The carrier domain of beauvericin nonribosomal cyclodepsipeptide synthetase, from Beauveria bassiana, poses a problem of mixed chemistry. Its largely helical site sets isoleucine, valine and phenylalanine among polar and charged groups, so a binder that covers the greasy surface must also accommodate neighbours that are normally satisfied by water.

Target sequence: TLETGPEARLKEVWLQSFNLEPASPKCGASFFELGGDSITAIKMVNMARAAGLELKVSDIFQNPTLARLQAVMSGDS

Starting minibinder, 78 residues: PPFTMDREDAYYFIAYQRRQGASERELRRIFRRVVRDFGIEGLEELLRVIEALGLDDPFSRAFRRAARRVLREARRAQ

Predicted starting complex, target first:
């Protein structure tokens, strides 16, 4: 987990949060289209912390797709 | 690691519910989900952080009231 890049670790968190397969076409859907809410965001932040990521609830709501959130984690904006 | 919430996330969580216009009944429903997903300890931690923020507007008071009620309910159900 800590040996992988932040984008890969975030994808793992995303897949687990929404119970998605890695190849699912739903991986590109928004946090909200996948049924995410404030509770889901808190769960995701806690899973991210366990994976060594610094993720904020505001990051998720402001960047609600996996690709956008990955850009935040890598420092690309 | 145990469930945690920093102050920034707690503030955003309250602000989100305020923006949604959540009623006290809707807040209780949300807090029951917190207990379901994170246990009584999770709701206790959330309330501890929220109380530490020191917010005293009517919504923040209703927010804490709903959380305390759900904690009492969950503790009785044990």
């Amino acid at each position: 987990t800590l040996e992988t890049g932040p984008e890969a670790r975030l994808k793992e968190v995303w897949l687990q949060s929404f119970n998605l397969e890695p190849a699912s076409p739903k991986c590109g859907a928004s946090f909200f289209e996948l049924g995410g809410d404030s509770i889901t965001a808190i769960k995701m932040v806690n899973m991210a912390r366990a994976a060594g990521l610094e993720l904020k609830v505001s990051d998720i709501f402001q960047n609600p797709t996996l690709a956008r959130l990955q850009a935040v984690m890598s420092g690309d904006s | 690691p145990p469930f945690t919430m920093d102050r920034e996330d707690a503030y955003y969580f309250i602000a989100y519910q305020r923006r949604q216009g959540a009623s006290e009944r809707e807040l209780r429903r949300i807090f029951r989900r917190v207990v379901r997903d994170f246990g009584i300890e999770g709701l206790e931690e959330l309330l501890r952080v929220i109380e530490a923020l020191g917010l005293d507007d009517p919504f923040s008071r209703a927010f804490r009231r709903a959380a305390r009620r759900v904690l009492r309910e969950a503790r009785r159900a044990q």

All structures here, and all verdicts on whether binding rises, falls or holds, are computed rather than measured. Each round modifies the parent sequence, meaning the best design so far, and is compared with it.

## Round 1

Q: Binder D9, in helix 1, touches target V57 and hydrogen-bonds to its backbone. In what direction, if any, would D9E move predicted binding?

A: Downward, so D9 stays. E9 forms a salt bridge with target R49 and still touches V57, but the backbone hydrogen bond disappears, as does the bridge from binder D6 to target K56. The extra methylene probably carries the carboxylate past its backbone partner.

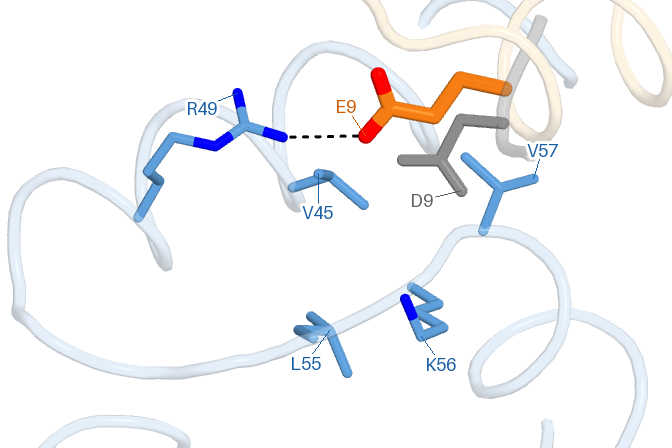
D9E beside target V45, R49, L55, K56 and V57, with the old side chain gray, the new one orange and target residues blue. The close-ups each come from a single predicted structure, whose polar contacts are dashed; the text counts only contacts that most of the models share.

## Round 2

Q: Binder R28, in helix 2, makes no lasting contact with the target. If you tried R28E, what outcome would you anticipate?

A: Essentially no change in predicted binding, and R28 stays. E28 also lacks a target partner, which likely explains why reversing the charge matters so little.

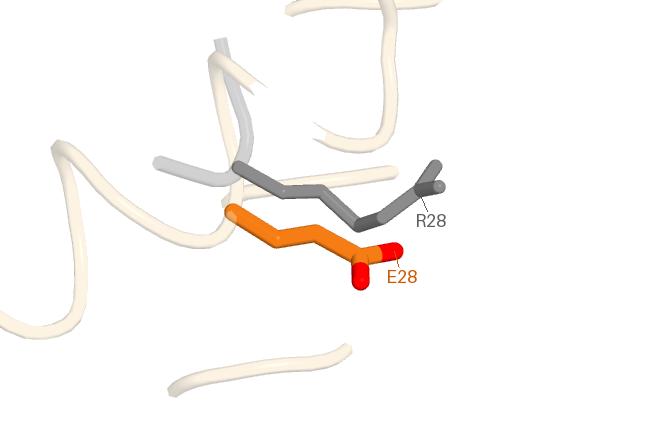
R28E, with no target residue near enough to draw.

## Round 3

Q: Binder Q17, in helix 1, hydrogen-bonds to target S38. True or false: with Q17N, predicted binding falls below that of the parent sequence.

A: False; it is predicted to be far better, and Q17N is carried forward. N17 keeps the bond to S38, while binder E8 gains a hydrogen bond to target S58 and binder Y16 meets target D37. The shorter amide may let the whole helix settle more closely.

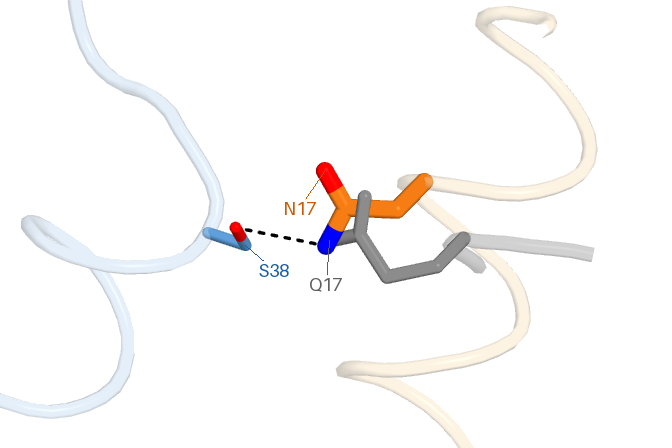
Q17N beside target S38.

## Round 4

Q: Binder D9 holds the backbone of target V57, while Y12, also in helix 1, lies against target V57, S58 and F61. Which way, if any, would D9E/Y12E move predicted binding?

A: Sharply downward, and neither replacement is kept. E9 again trades its backbone bond for a bridge to target R49, and E12 reaches only V57. Losing the aromatic surface plausibly hurts, but this round cannot separate the two effects.

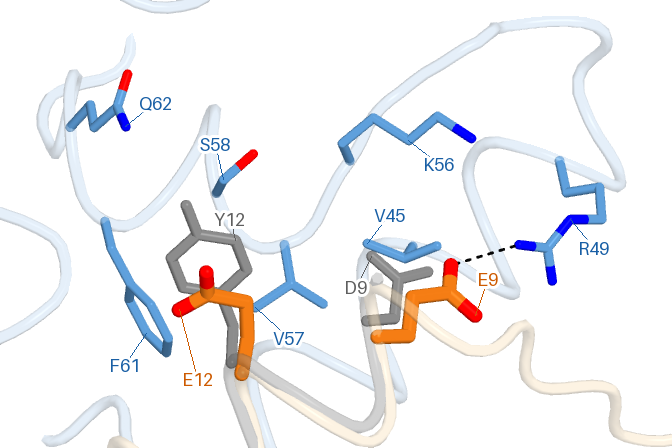
D9E/Y12E with target V45, R49, K56, V57, S58, F61 and Q62.

## Round 5

Q: Binder D9 still bonds to the target V57 backbone. If you tried D9E alone, now alongside N17, what would you anticipate?

A: A large predicted decline, so D9 remains. E9 pairs with target R49 and binder V34 picks up target I39, yet these gains apparently cannot repay the lost backbone bond.

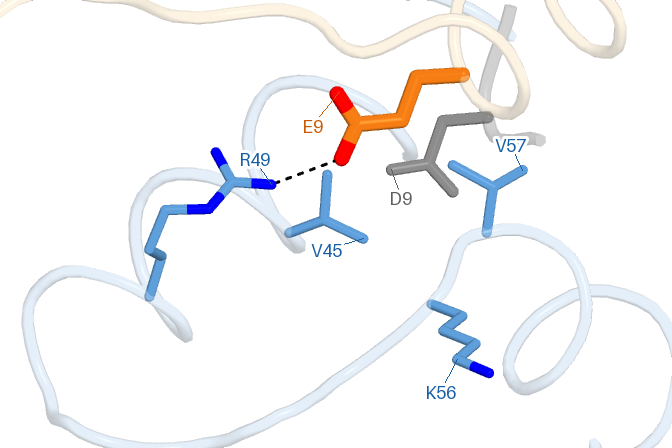
D9E with target V45, R49, K56 and V57.

## Round 6

Q: Binder F38, in helix 2, rests on target I42 and K43. True or false: F38D weakens predicted binding.

A: True, and F38 is retained. D38 forms a salt bridge with K43 but loses I42, and the contacts gained by binder E8 and Y16 in round 3 vanish. An ion pair competing with water seems a poor substitute for a ring covering nonpolar surface.

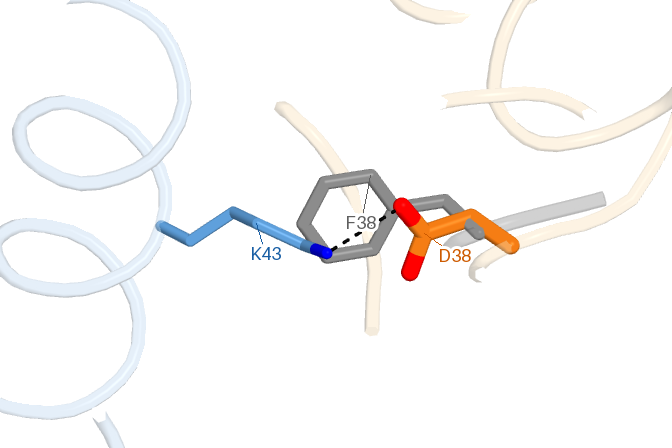
F38D near target K43, with the old binder overlaid on the new pose.

## Round 7

Q: Binder F13, in helix 1, sits against target S38, I39 and I42. In what direction, if any, would F13S move predicted binding?

A: Steeply downward, so F13 stays. The variant cannot be placed reliably on the target, leaving its contacts unknown. Serine is presumably too small and polar to cover the two isoleucines.

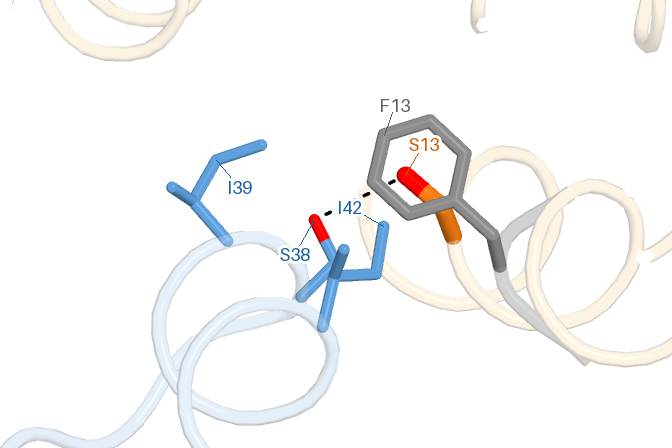
F13S with target S38, I39 and I42.

## Round 8

Q: Binder F3, in the N-terminal loop, touches target I42 and N46. What would you anticipate from F3W?

A: A large decline in predicted binding, and F3 is kept. W3 touches I42 but loses N46, although binder Y16 gains target F32. The bulkier indole may not fit where a phenyl ring does: aromatic side chains differ in shape.

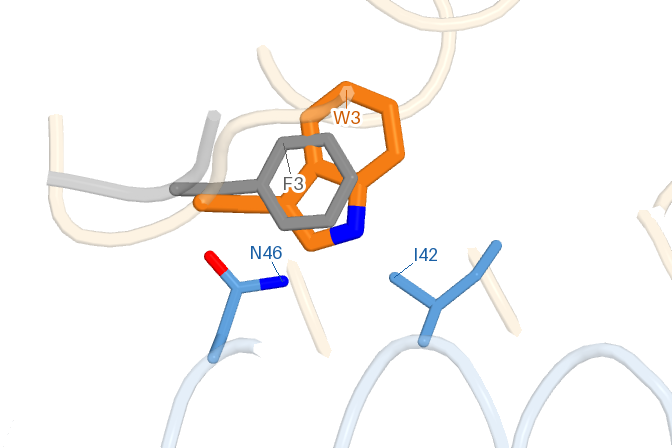
F3W beside target I42 and N46.

## Round 9

Q: The binder's own D37, in helix 2, forms a salt bridge with target K43. True or false: with D37I, the binder is expected to bind less well.

A: False; it is expected to bind about as well, and the parent sequence stands. I37 only grazes target I39 and K43. The bridge may contribute little, or light nonpolar contact may offset its loss.

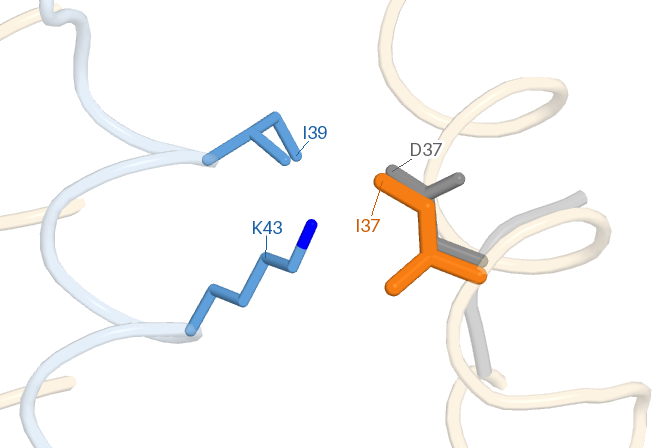
Binder D37I near target I39 and K43.

## Round 10

Q: Binder L46, in helix 3, has no persistent target contact. Which way, if any, would L46A move predicted binding?

A: Upward, and L46A joins the parent sequence. A46 has no regular target partner either, so contacts do not explain the gain. A shift in how the binder's helices pack is one possibility.

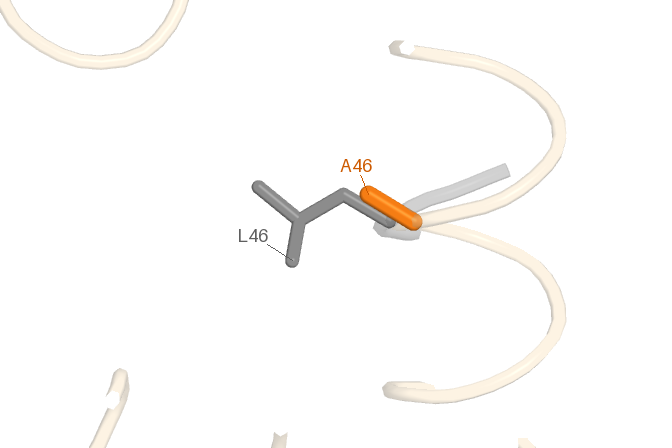
L46A, with no target residue within drawing range.

## Round 11

Q: With N17 and A46 in place, binder D9 retains its bond to the target V57 backbone. If you tried D9E here, what would you anticipate?

A: A predicted decline, so it is set aside. E9 touches target V45 and V57 and bridges to R49, but loses the backbone bond. Binder D6 also releases target K56, and binder F38 leaves target I42. Side-chain length again looks like the difficulty.

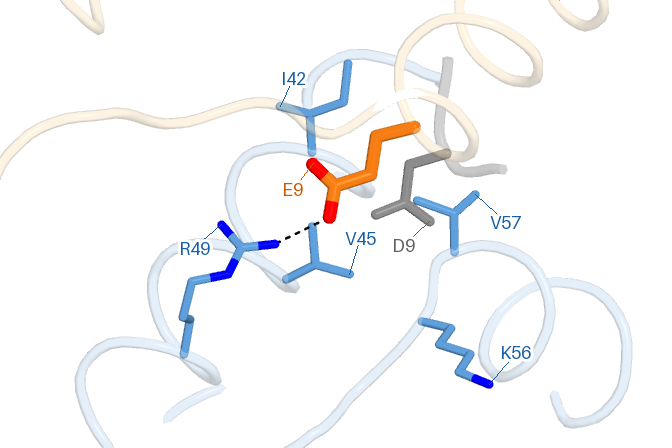
D9E among target I42, V45, R49, K56 and V57.

## Round 12

Q: Binder E8, in helix 1, hydrogen-bonds to target S58. Binder R33, in helix 2, bridges to target D37 and touches I39. True or false: E8D/R33Q lowers predicted binding.

A: False; predicted binding improves, and both replacements are carried forward. D8 bonds to both the side chain and backbone of target S58 and lies against K56. Q33 gives up the salt bridge and merely brushes target I39. Binder D6 and D9 now both bridge to target R49, and binder F38 reaches target N46. The shorter acid may tighten this polar network, though neither replacement is tested alone.

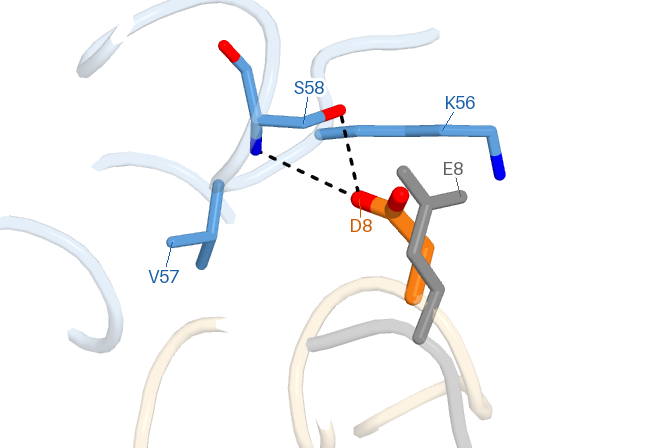
E8D beside target K56, V57 and S58.

## Round 13

Q: Binder T4, in the loop, hydrogen-bonds to target R49 and, through its backbone, to N46. Binder D8 engages target K56 and S58. In what direction, if any, would T4V/D8E move predicted binding?

A: Downward, and both are dropped. V4 keeps the backbone bond but, lacking a hydroxyl, only touches R49. E8 retains just a hydrogen bond to S58. The contacts that binder D6, D9 and F38 gained in round 12 also disappear. Either replacement, or both, could be loosening the network.

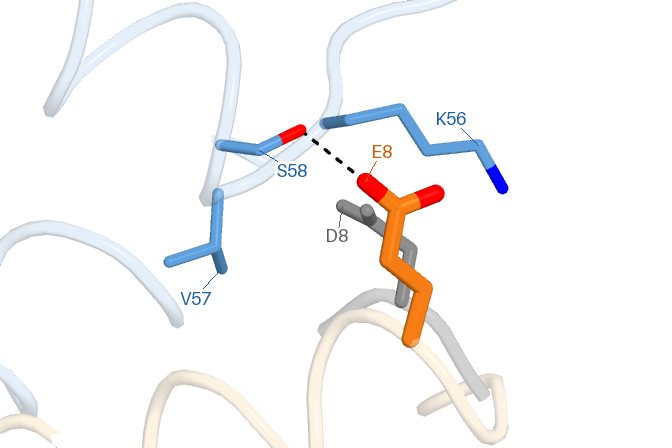
D8E beside target K56, V57 and S58.

## Round 14

Q: Binder D9 now engages both target R49 and the V57 backbone. If you tried D9N, what outcome would you anticipate?

A: A large predicted decline, so D9 stays. N9 preserves the backbone bond but loses the salt bridge. Binder D6 also loses its bridge to R49, and binder D8 lets go of target K56 and the S58 backbone. Since asparagine is nearly the size of aspartate, charge appears to matter as well as length.

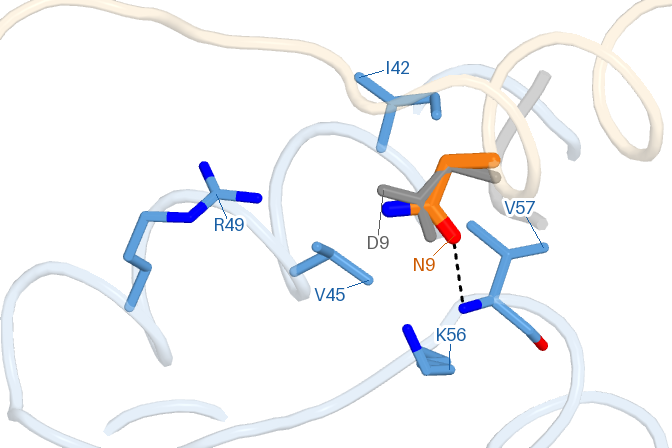
D9N among target I42, V45, R49, K56 and V57.

## Round 15

Q: Binder D9 makes its polar contacts with target R49 and V57 close to nonpolar side chains. True or false: with D9I, predicted binding falls short of the parent sequence.

A: True, by a wide margin, and D9I is discarded. I9 nestles against target I42, V45 and V57 but makes neither polar contact. Binder F3 loses target N46, binder M5 loses target I42, and binder D8 loses its bond to the target S58 backbone. Added hydrophobic contact apparently cannot replace the carboxylate's interactions.

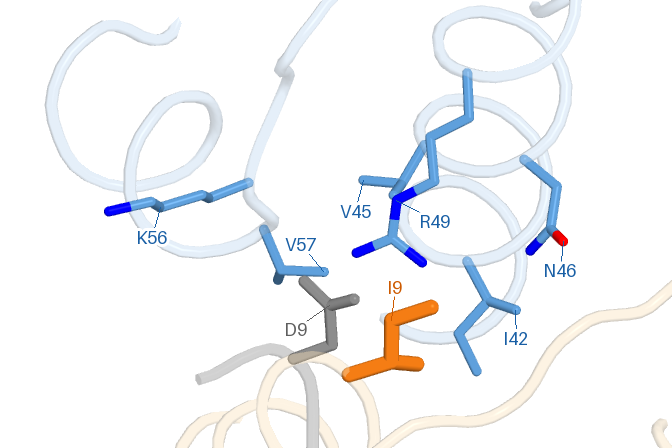
D9I among target I42, V45, N46, R49, K56 and V57.

## Round 16

Q: Binder D9 still links target R49 and V57. Which way, if any, would D9W move predicted binding?

A: Far downward, leaving the parent sequence unchanged. No trustworthy arrangement of the complex emerges. Tryptophan removes the charge and is probably too large for this spot.

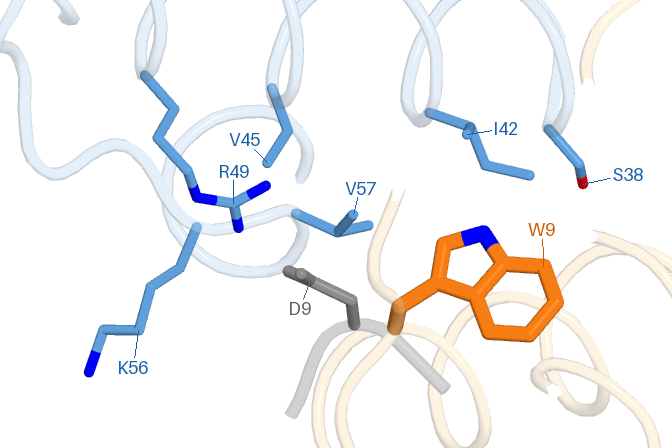
D9W with target S38, I42, V45, R49, K56 and V57.

## Round 17

Q: Binder Y12 spans target V57, S58 and F61. What would you anticipate from Y12D?

A: A large decline in predicted binding, so Y12 stays. D12 touches only V57, binder D8 loses its hydrogen bonds to target S58, and binder D6 loses its bridge to target R49. The ring likely covers nonpolar surface while steadying the polar contacts nearby.

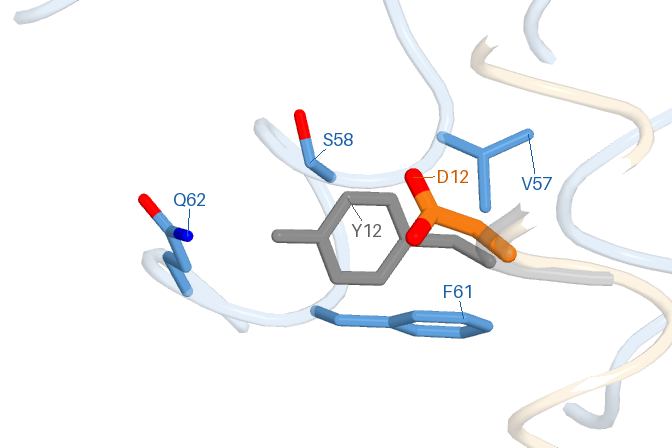
Y12D with target V57, S58, F61 and Q62.

## What this target wants

The best design carries E8D/Q17N/R33Q/L46A. Its interface is modelled with confidence, and its predicted binding is far better than that of the starting design.

Final sequence: PPFTMDRDDAYYFIAYNRRQGASERELRRIFRQVVRDFGIEGLEEALRVIEALGLDDPFSRAFRRAARRVLREARRAQ

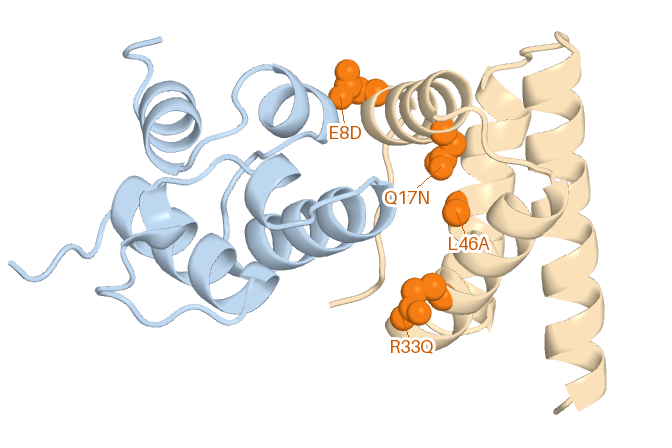
The final complex, with the target pale blue, the binder pale orange and side chains that differ from the start as orange spheres.

The predictions favor aromatic cover for the target's nonpolar surface: phenylalanines at binder positions 3, 13 and 38 around target I42, and tyrosine at 12 over target V57 and F61. Binder M5, Y16 and I30 add contacts but are never varied.

They also favor short polar side chains along helix 1. Aspartate at 9 has the charge for target R49 and the length for the V57 backbone, and asparagine at 17 outdoes glutamine beside target S38. Aspartate at 8, facing target S58, and threonine at 4, facing target R49, are supported only by paired replacements, as is Q33. Binder D6 completes the network by bridging target R49 and K56. Away from the interface, alanine is preferred to leucine at binder position 46, for reasons unknown.

The predictions tolerate R28E and D37I in the binder. They argue against exchanging its interface rings for acids or serine, enlarging F3 to tryptophan, and making D9 longer, neutral or hydrophobic, even when doing so offers a new salt bridge or extra packing.